Side-chain substitutions in a minibinder against a fish SCP domain-containing protein

The binder covers a surface of strands, loops and helical residues on an SCP domain-containing protein from a ray-finned fish (Actinopterygii). The strands present aromatic rings interspersed with lysines, while the loops and helices add a mixture of polar, charged and nonpolar side chains.

Target sequence: MCPWVLGGKVSESDRKPPTFTTKDTTSQIRMAGLSANTSNFQKEALEAHNARRQQHGAPPLSLDLDLCRETQKWAEHLVQQNALQHSDTDLGENIYYKWSSNKAPVSGKDAVESWYSEIKDYDFSEPGYQKKTGHFTQVVWKDSQEMGIGLATDGKGKVFVVARYRPAGNITNPGYYERNVLPPQRAG

The starting design is a minibinder of 64 residues with two helices: NKLLEMEENMRFIQEEFKKFIEELKEAGVSEETVKKVKEAFKEIEKAFDKLMDILVELFKKLNQ

Predicted starting complex, target first:
């Protein structure tokens, strides 16, 4: 029995559906009449990062729109390939993937909070790479200064969100996690 | 980082597995069979966690 008993005959046999993602949430966000060239999705992702970074004593990130455009291309590539794959860049990169049967939209805050939720597994008494924490550590990485963000969907429930960071975080050399992944502070 | 990439791919597989389970349910597969499939996947997750524990310790020693 094929593990894809449903897909092996239905979705695979008629592989000529028109590729159209123009009616997804990403298209709607781009059409928003915001006061800047920045989309609502981009603003939400930046604000969510910076709220959490403030709690950890990290300076706010700035949004780089050119980096957003390149990051968006990668998010679209991941949808087309139906694969989770990091790009070949020197930048830090977080990838969020979700499938939902009801095609629920994903906000910029949703992806960032999912990445940040890995804090529950991070032991601050043993700084360094720790299992299941690498998205959290990049979100709060003190030395990262700029970010870009991209959102892509297949219109059928699959969503990729990609964030890129400059300079890259998650450097495993001694001393880097201690300085860059600070414990949370009391809310002011 | 190779360890981070491995973890991300396991999460991708876990999310695709959720989709597969919904497809089984839509096809009318019994709850008993669905449970067996989930339990088998849970054993894979446990083995992956053990592997990652070993690899994390190895990378710590190699970076000293």
């Amino acid at each position: 029995m094929c593990p894809w008993v449903l897909g092996g005959k239905v979705s695979e046999s008629d592989r000529k559906p028109p590729t159209f993602t123009t009616k997804d949430t990403t298209s709607q966000i781009r059409m928003a009449g915001l006061s800047a060239n920045t989309s609502n999705f981009q603003k939400e992702a930046l604000e969510a990062h910076n709220a959490r970074r403030q709690q950890h004593g990290a300076p706010p990130l700035s949004l780089d729109l050119d980096l957003c455009r390149e990051t968006q291309k990668w998010a679209e590539h991941l949808v087309q390939q139906n694969a989770l794959q990091h790009s070949d860049t020197d930048l830090g990169e977080n990838i969020y993937y979700k499938w939902s049967s009801n095609k629920a939209p994903v906000s910029g805050k949703d992806a960032v909070e999912s990445w940040y939720s890995e804090i529950k597994d991070y032991d601050f008494s043993e700084p360094g790479y720790q299992k299941k924490t690498g998205h959290f550590t990049q979100v709060v990485w003190k030395d990262s200064q700029e970010m870009g963000i991209g959102l892509a969907t297949d219109g059928k429930g699959k969503v990729f969100v990609v964030a890129r960071y400059r300079p890259a975080g998650n450097i495993t050399n001694p001393g880097y996690y201690e300085r860059n992944v600070l414990p949370p502070q009391r809310a002011g | 980082n190779k360890l981070l990439e491995m973890e991300e791919n396991m999460r991708f597989i876990q999310e695709e597995f959720k989709k597969f389970i919904e497809e089984l349910k839509e096809a009318g597969v019994s709850e008993e069979t669905v449970k067996k499939v989930k339990e088998a996947f849970k054993e894979i997750e446990k083995a992956f966690d053990k592997l990652m524990d070993i690899l994390v310790e190895l990378f710590k020693k190699l970076n000293q």

All structures and outcomes described here are computed predictions rather than measurements, and real binding may differ. Each mutant is compared with the parent sequence, meaning the best design so far. Substitutions are always in the binder, and target residues are labelled as such.

1. What would you expect E15D with E22D to do to the strength of binding? Result: Probably weaken it, according to the prediction. In the parent's first helix, E15 lies against target Y97 and K98 and hydrogen-bonds to the backbone of target W99, while E22 rests on that same tryptophan. The mutant cannot be placed reliably on the target. Aspartate keeps the charge but is one carbon shorter, so lost reach is a plausible cause, at either position. Neither substitution is kept.

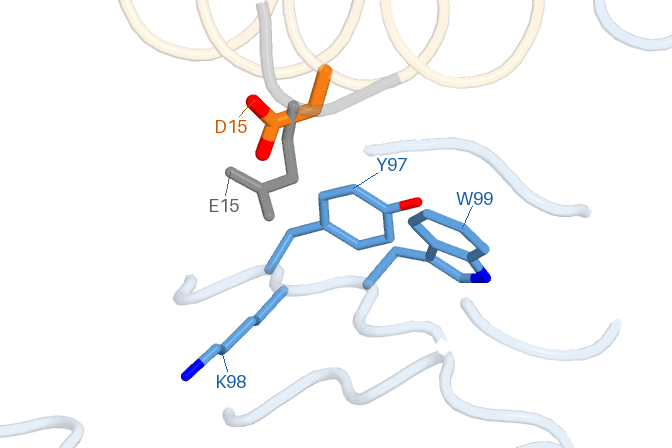
E15D is shown near target Y97, K98 and W99, with the old side chain gray, the new one orange and target residues blue. Each close-up shows one of several predicted models, with close polar atoms joined by dashes; the text follows the consensus of the predictions, so the two can differ.

2. Does E16R with E23A reduce the binder's affinity for the target? Result: Yes, predicted affinity decreases. E16, in the first helix, touches and hydrogen-bonds to target Y97 and forms a salt bridge with target K158, whereas E23 has no steady partner. The mutant's position is uncertain, but arginine would bring a positive charge toward that lysine, which may explain the loss. The parent sequence stays.

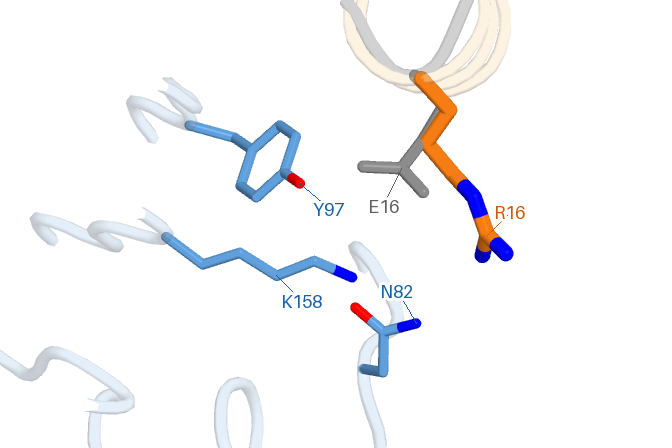
E16R is shown with target N82, Y97 and K158, with the mutant laid onto the parent's pose.

3. Does E15D with K19Y affect how the binder binds? Result: It seems to: modelled binding weakens. K19, a turn along the helix from E15, lies against target W99 and K158. No dependable arrangement emerges for the mutant. Shortening E15 may again cost its hydrogen bond to the target backbone, although the bulky tyrosine could also contribute. Both substitutions are dropped.

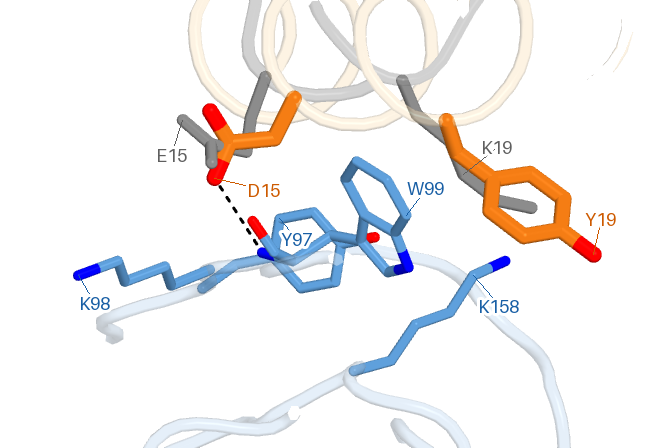
E15D and K19Y are shown with target Y97, K98, W99 and K158.

4. Is E16Y with F20M likely to make the binder stickier toward the target? Result: No, it is predicted to be less sticky. Tyrosine cannot reproduce the salt bridge from E16 to target K158. F20 makes no steady target contact, though it might support the binder's own fold. The mutant's placement is too uncertain to reveal new contacts, and the parent sequence is retained.

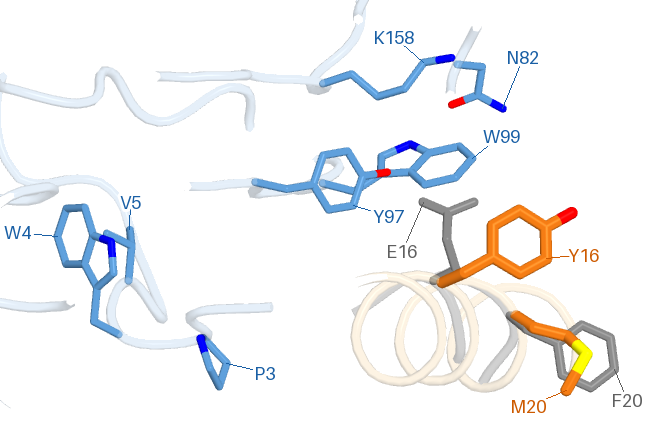
E16Y and F20M are shown with target residues including N82, Y97, W99 and K158.

5. Relative to the parent sequence, is the mutant with N1D and L3N a tighter or a looser binder? Result: Neither; predicted affinity is about the same. N1, at the binder's tip, only grazes target Y129 and T172, and D1 has no lasting contact. Position 3, early in the first helix, rests on target Y129 as either leucine or asparagine, suggesting that this contact tolerates a polar side chain. Neither change is carried forward.

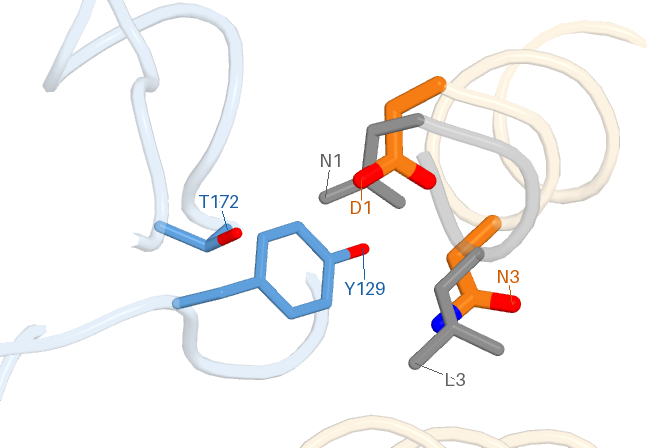
N1D and L3N are shown with target Y129 and T172.

6. What, if anything, would you expect K19I to do to binding strength? Result: Probably nothing, as the prediction hardly moves. Isoleucine still meets target W99 and K158 and removes a positive charge close to the latter, but binder E16 stops packing against target Y97. The gain and loss may cancel, or the repulsion may matter little. The parent sequence stays.

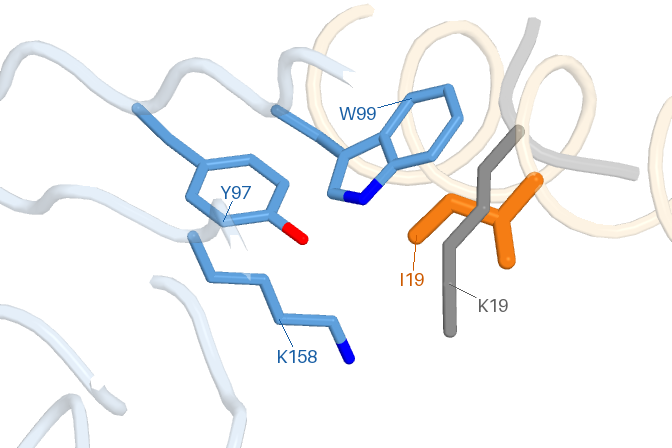
K19I is shown with target Y97, W99 and K158.

7. Does K19Q with E22F reduce affinity for the target? Result: No, predicted affinity increases. Q19 stays against target W99 without placing a like charge beside target K158. F22 keeps the contact that E22 has with target W99 and also reaches target S101. An aromatic ring plausibly suits the tryptophan better than a carboxylate does, though neither substitution is tested alone. Both enter the parent sequence.

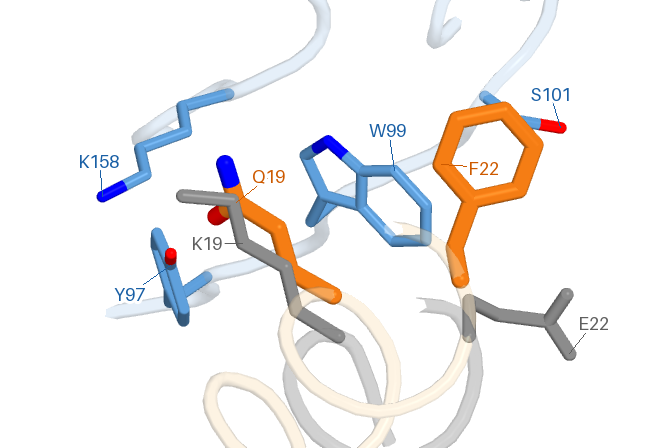
K19Q and E22F are shown with target Y97, W99, S101 and K158.

8. Does E16W with Q19M make a difference to binding? Result: It seems to: computed binding weakens. W16 rests on target N82, giving up the glutamate's hydrogen bond and packing with target Y97 and its salt bridge with target K158. M19 touches target W99 and K158, while binder L4 loses its contact with target L6. The lost polar bonds at position 16 seem the likeliest cause. The mutant is set aside.

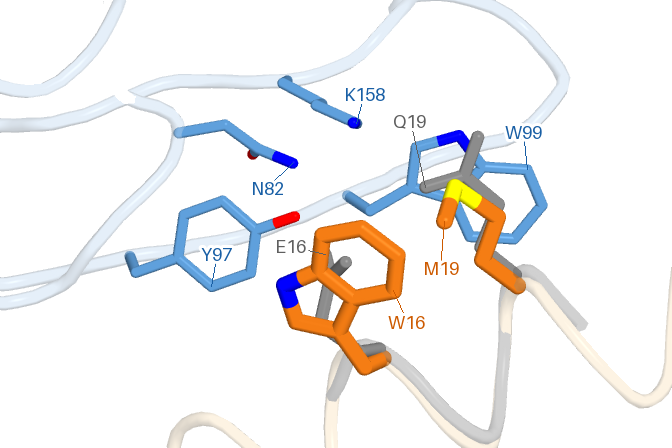
E16W and Q19M are shown with target N82, Y97, W99 and K158.

9. Is E8K with F12M likely to make the binder stickier? Result: No, it is expected to be far less sticky. Both positions lie on the first helix's binding face. E8 sits against target L84 and H86 and hydrogen-bonds to the histidine, while F12 nestles among target N82, A83, L84, Y97 and F160. The mutant has no trustworthy bound position. Reversing the charge, removing the ring or both could be responsible, and neither change is kept.

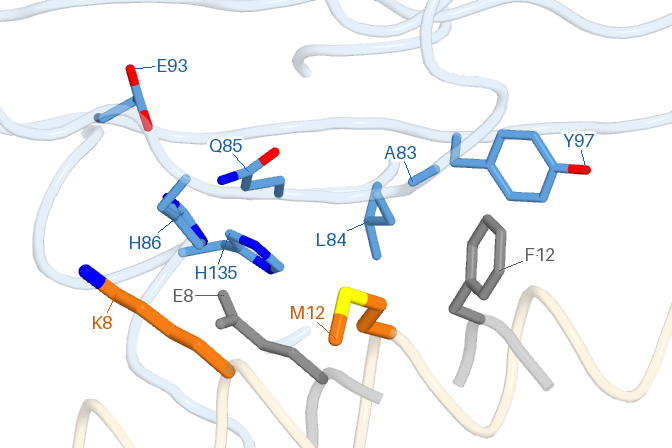
E8K and F12M are shown with target residues including A83, L84, H86, Y97 and H135.

10. Compared with the parent sequence, does L4V with K18L give a tighter or a looser binder? Result: Looser, in the prediction. In the parent's first helix, L4 touches target L6, and K18 lies on target W99 near the like charge of target K98. The mutant shifts on the surface, so that V4 meets target Y129 and L18 meets target M1. Any relief of repulsion apparently fails to offset the rearrangement, which either substitution could cause. Both are dropped.

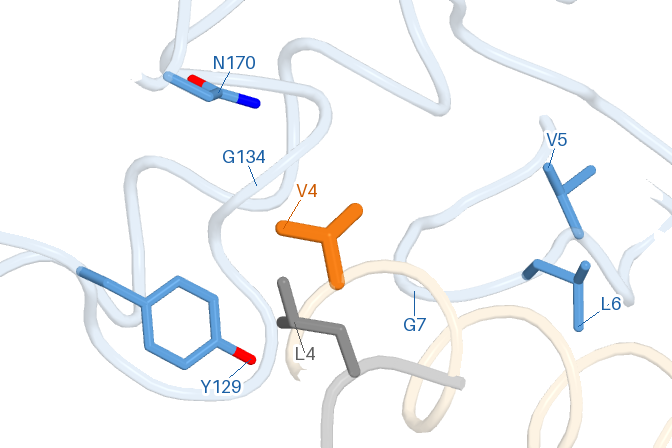
L4V is shown with target residues including L6, Y129, G134 and N170.

11. What would you expect E16P to do to the strength of binding? Result: It is predicted to weaken binding greatly. Proline removes the carboxylate that bonds to target Y97 and K158, and the binder can no longer be positioned with confidence. Proline also lacks the backbone hydrogen that a helix relies on, so distortion may explain why this loss exceeds the earlier ones involving position 16. E16 stays.

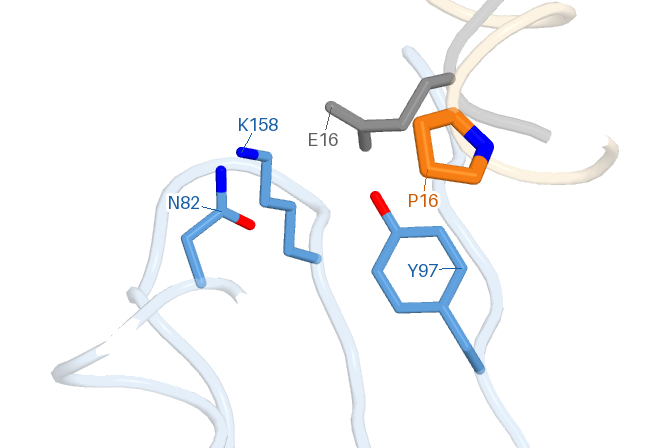
E16P is shown with target N82, Y97 and K158.

12. Does N9W with R11F reduce the binder's affinity? Result: No, modelled affinity seems steady. Position 9 in the first helix only brushes target L84, whether it is asparagine or tryptophan. R11 makes just glancing contact with target E118 and K132 in this parent, while F11 settles against target Y97. The added rings appear to bring no net benefit and are not carried forward.

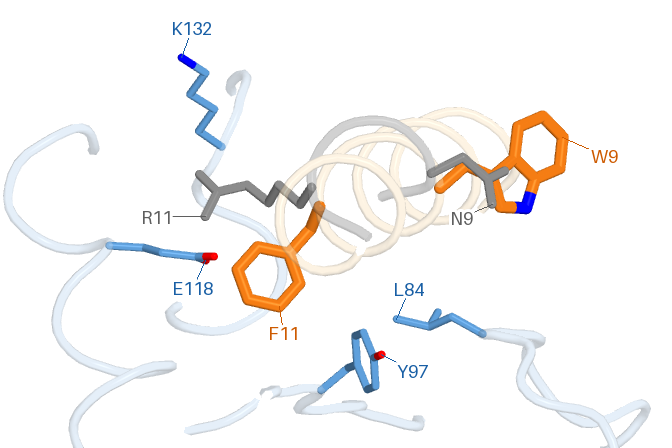
N9W and R11F are shown with target L84, Y97, E118 and K132.

13. Does L4M affect how the binder holds the target? Result: It seems to: predicted binding improves. Where leucine touches target L6, methionine lies against target G134. Its longer, flexible side chain may fit better over the surface that a glycine leaves open. Elsewhere, E16 gains a hydrogen bond to target N82 and K18 is no longer close to target K98, so the benefit could be partly indirect. L4M joins the parent sequence.

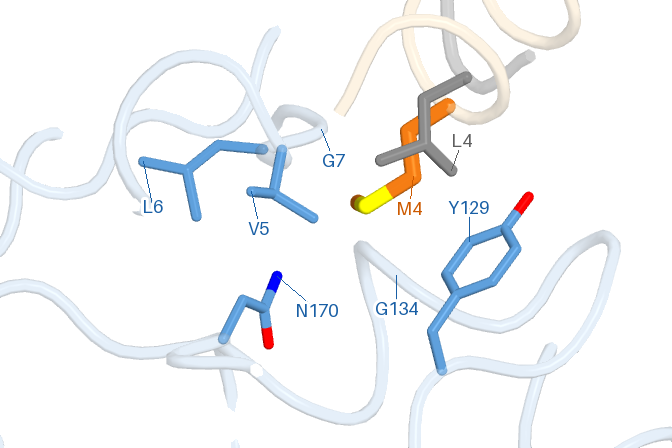
L4M is shown with target residues including L6, Y129, G134 and N170.

14. Is E8S with D53W likely to make the binder stickier? Result: No, it is predicted to be much less sticky. E8 packs against target L84, H86 and H135 and hydrogen-bonds to both histidines, but the short serine scarcely reaches them. In the second helix, W53 merely skims target K131, with which D53 forms a salt bridge. Losing polar anchors on both helices probably explains the large drop, in unknown shares. The parent sequence is retained.

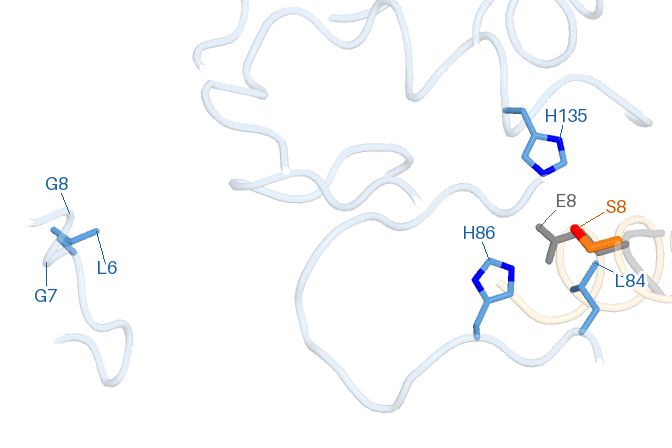
E8S is shown with target residues including L84, H86 and H135.

15. Relative to the parent sequence, is the mutant with L3F and F59N tighter or looser? Result: Neither; computed affinity roughly matches the parent's. F3 makes only faint contact with target Y129, on which L3 rests, again suggesting a tolerant position. Position 59, in the second helix, has no steady target contact before or after. Neither substitution is kept.

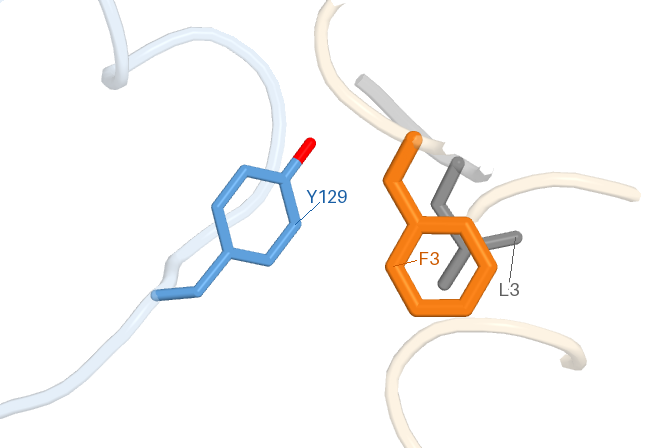
L3F is shown with target Y129.

16. What, if anything, would you expect N9Q with R11E to do to binding? Result: Probably strengthen it, according to the prediction. N9 hardly reaches target L84, whereas glutamine, one carbon longer, hydrogen-bonds to its backbone. In this parent, R11 has a salt bridge with target E118 and a hydrogen bond to target H135. E11 loses both and puts a like charge near target E118, so its contacts do not explain the gain. The new backbone bond may outweigh those losses, but neither substitution is isolated. Both are carried forward.

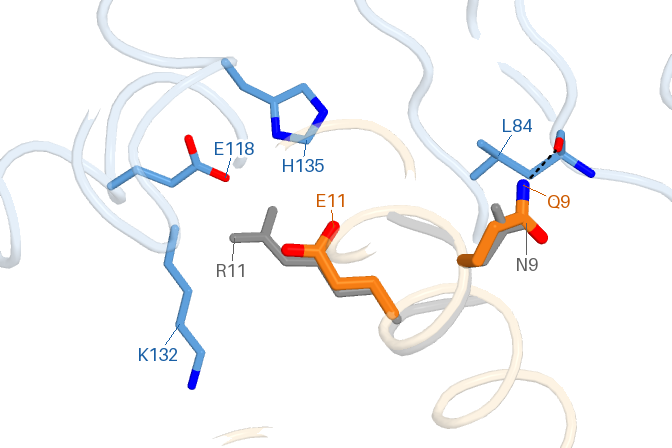
N9Q and R11E are shown with target L84, E118, K132 and H135.

17. Does E8R with E16F reduce affinity for the target? Result: Yes, predicted affinity falls sharply. R8 touches and hydrogen-bonds to target H135 but loses the glutamate's contacts with target L84 and H86. F16 only grazes target Y97, with no hydrogen bond to it and no salt bridge to target K158. The binder shifts, bringing M4 onto target N170 and breaking a hydrogen bond between Q19 and target K158. The two glutamates probably help hold the helix in register, and both stay.

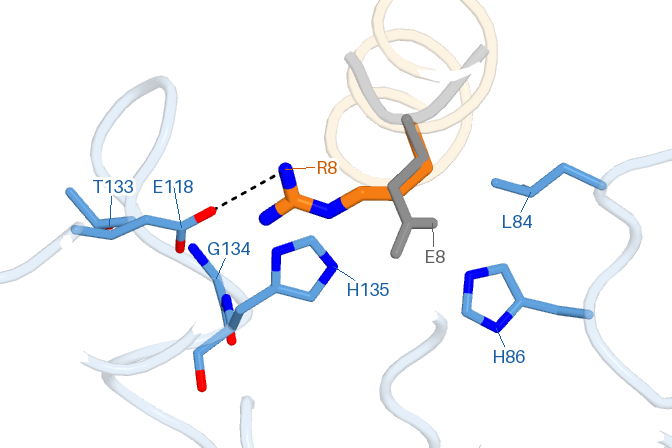
E8R is shown with target residues including L84, H86, E118 and H135.

The best design overall is mutant 16, which carries L4M, N9Q, R11E, K19Q and E22F. Its interface is modelled with confidence, and it is predicted to bind far better than the starting design.

Final sequence: NKLMEMEEQMEFIQEEFKQFIFELKEAGVSEETVKKVKEAFKEIEKAFDKLMDILVELFKKLNQ

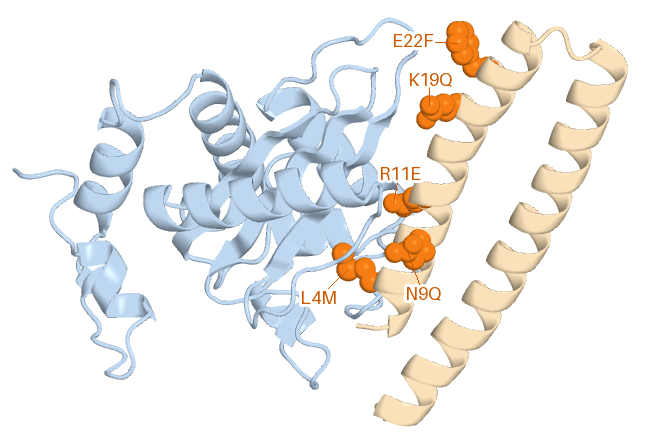
The whole final complex is shown with the target pale blue, the binder pale orange and the side chains that differ from the start as orange spheres.

Against this target, the predictions favor a first helix anchored by glutamates around an aromatic residue. E8 bonds to target H86 and H135, E15 reaches the backbone of target W99, and E16 engages target Y97 and K158. Among them, F12 fills the patch formed by target A83, L84, Y97 and F160. Most of this evidence comes from paired substitutions, and F12 is changed only alongside E8.

Around that core, the predictions favor a flexible, nonpolar methionine at position 4, against target Y129, G134 and H135. They also favor two pairs: neutral, polar Q19 with aromatic F22 over target W99, and Q9, which reaches the target backbone, with E11. The final model has further acidic contacts, with E7 hydrogen-bonding to target Y129 and the backbone of target K132, and D49 and D53 facing the lysine pair of target K131 and K132, though none is tested alone. Positions 1, 3 and 59 appear tolerant of the changes tried. The predictions argue against shortening the glutamates at 8 and 15, putting a positive charge at 8 or 16, and replacing E16 with an aromatic ring or, especially, proline.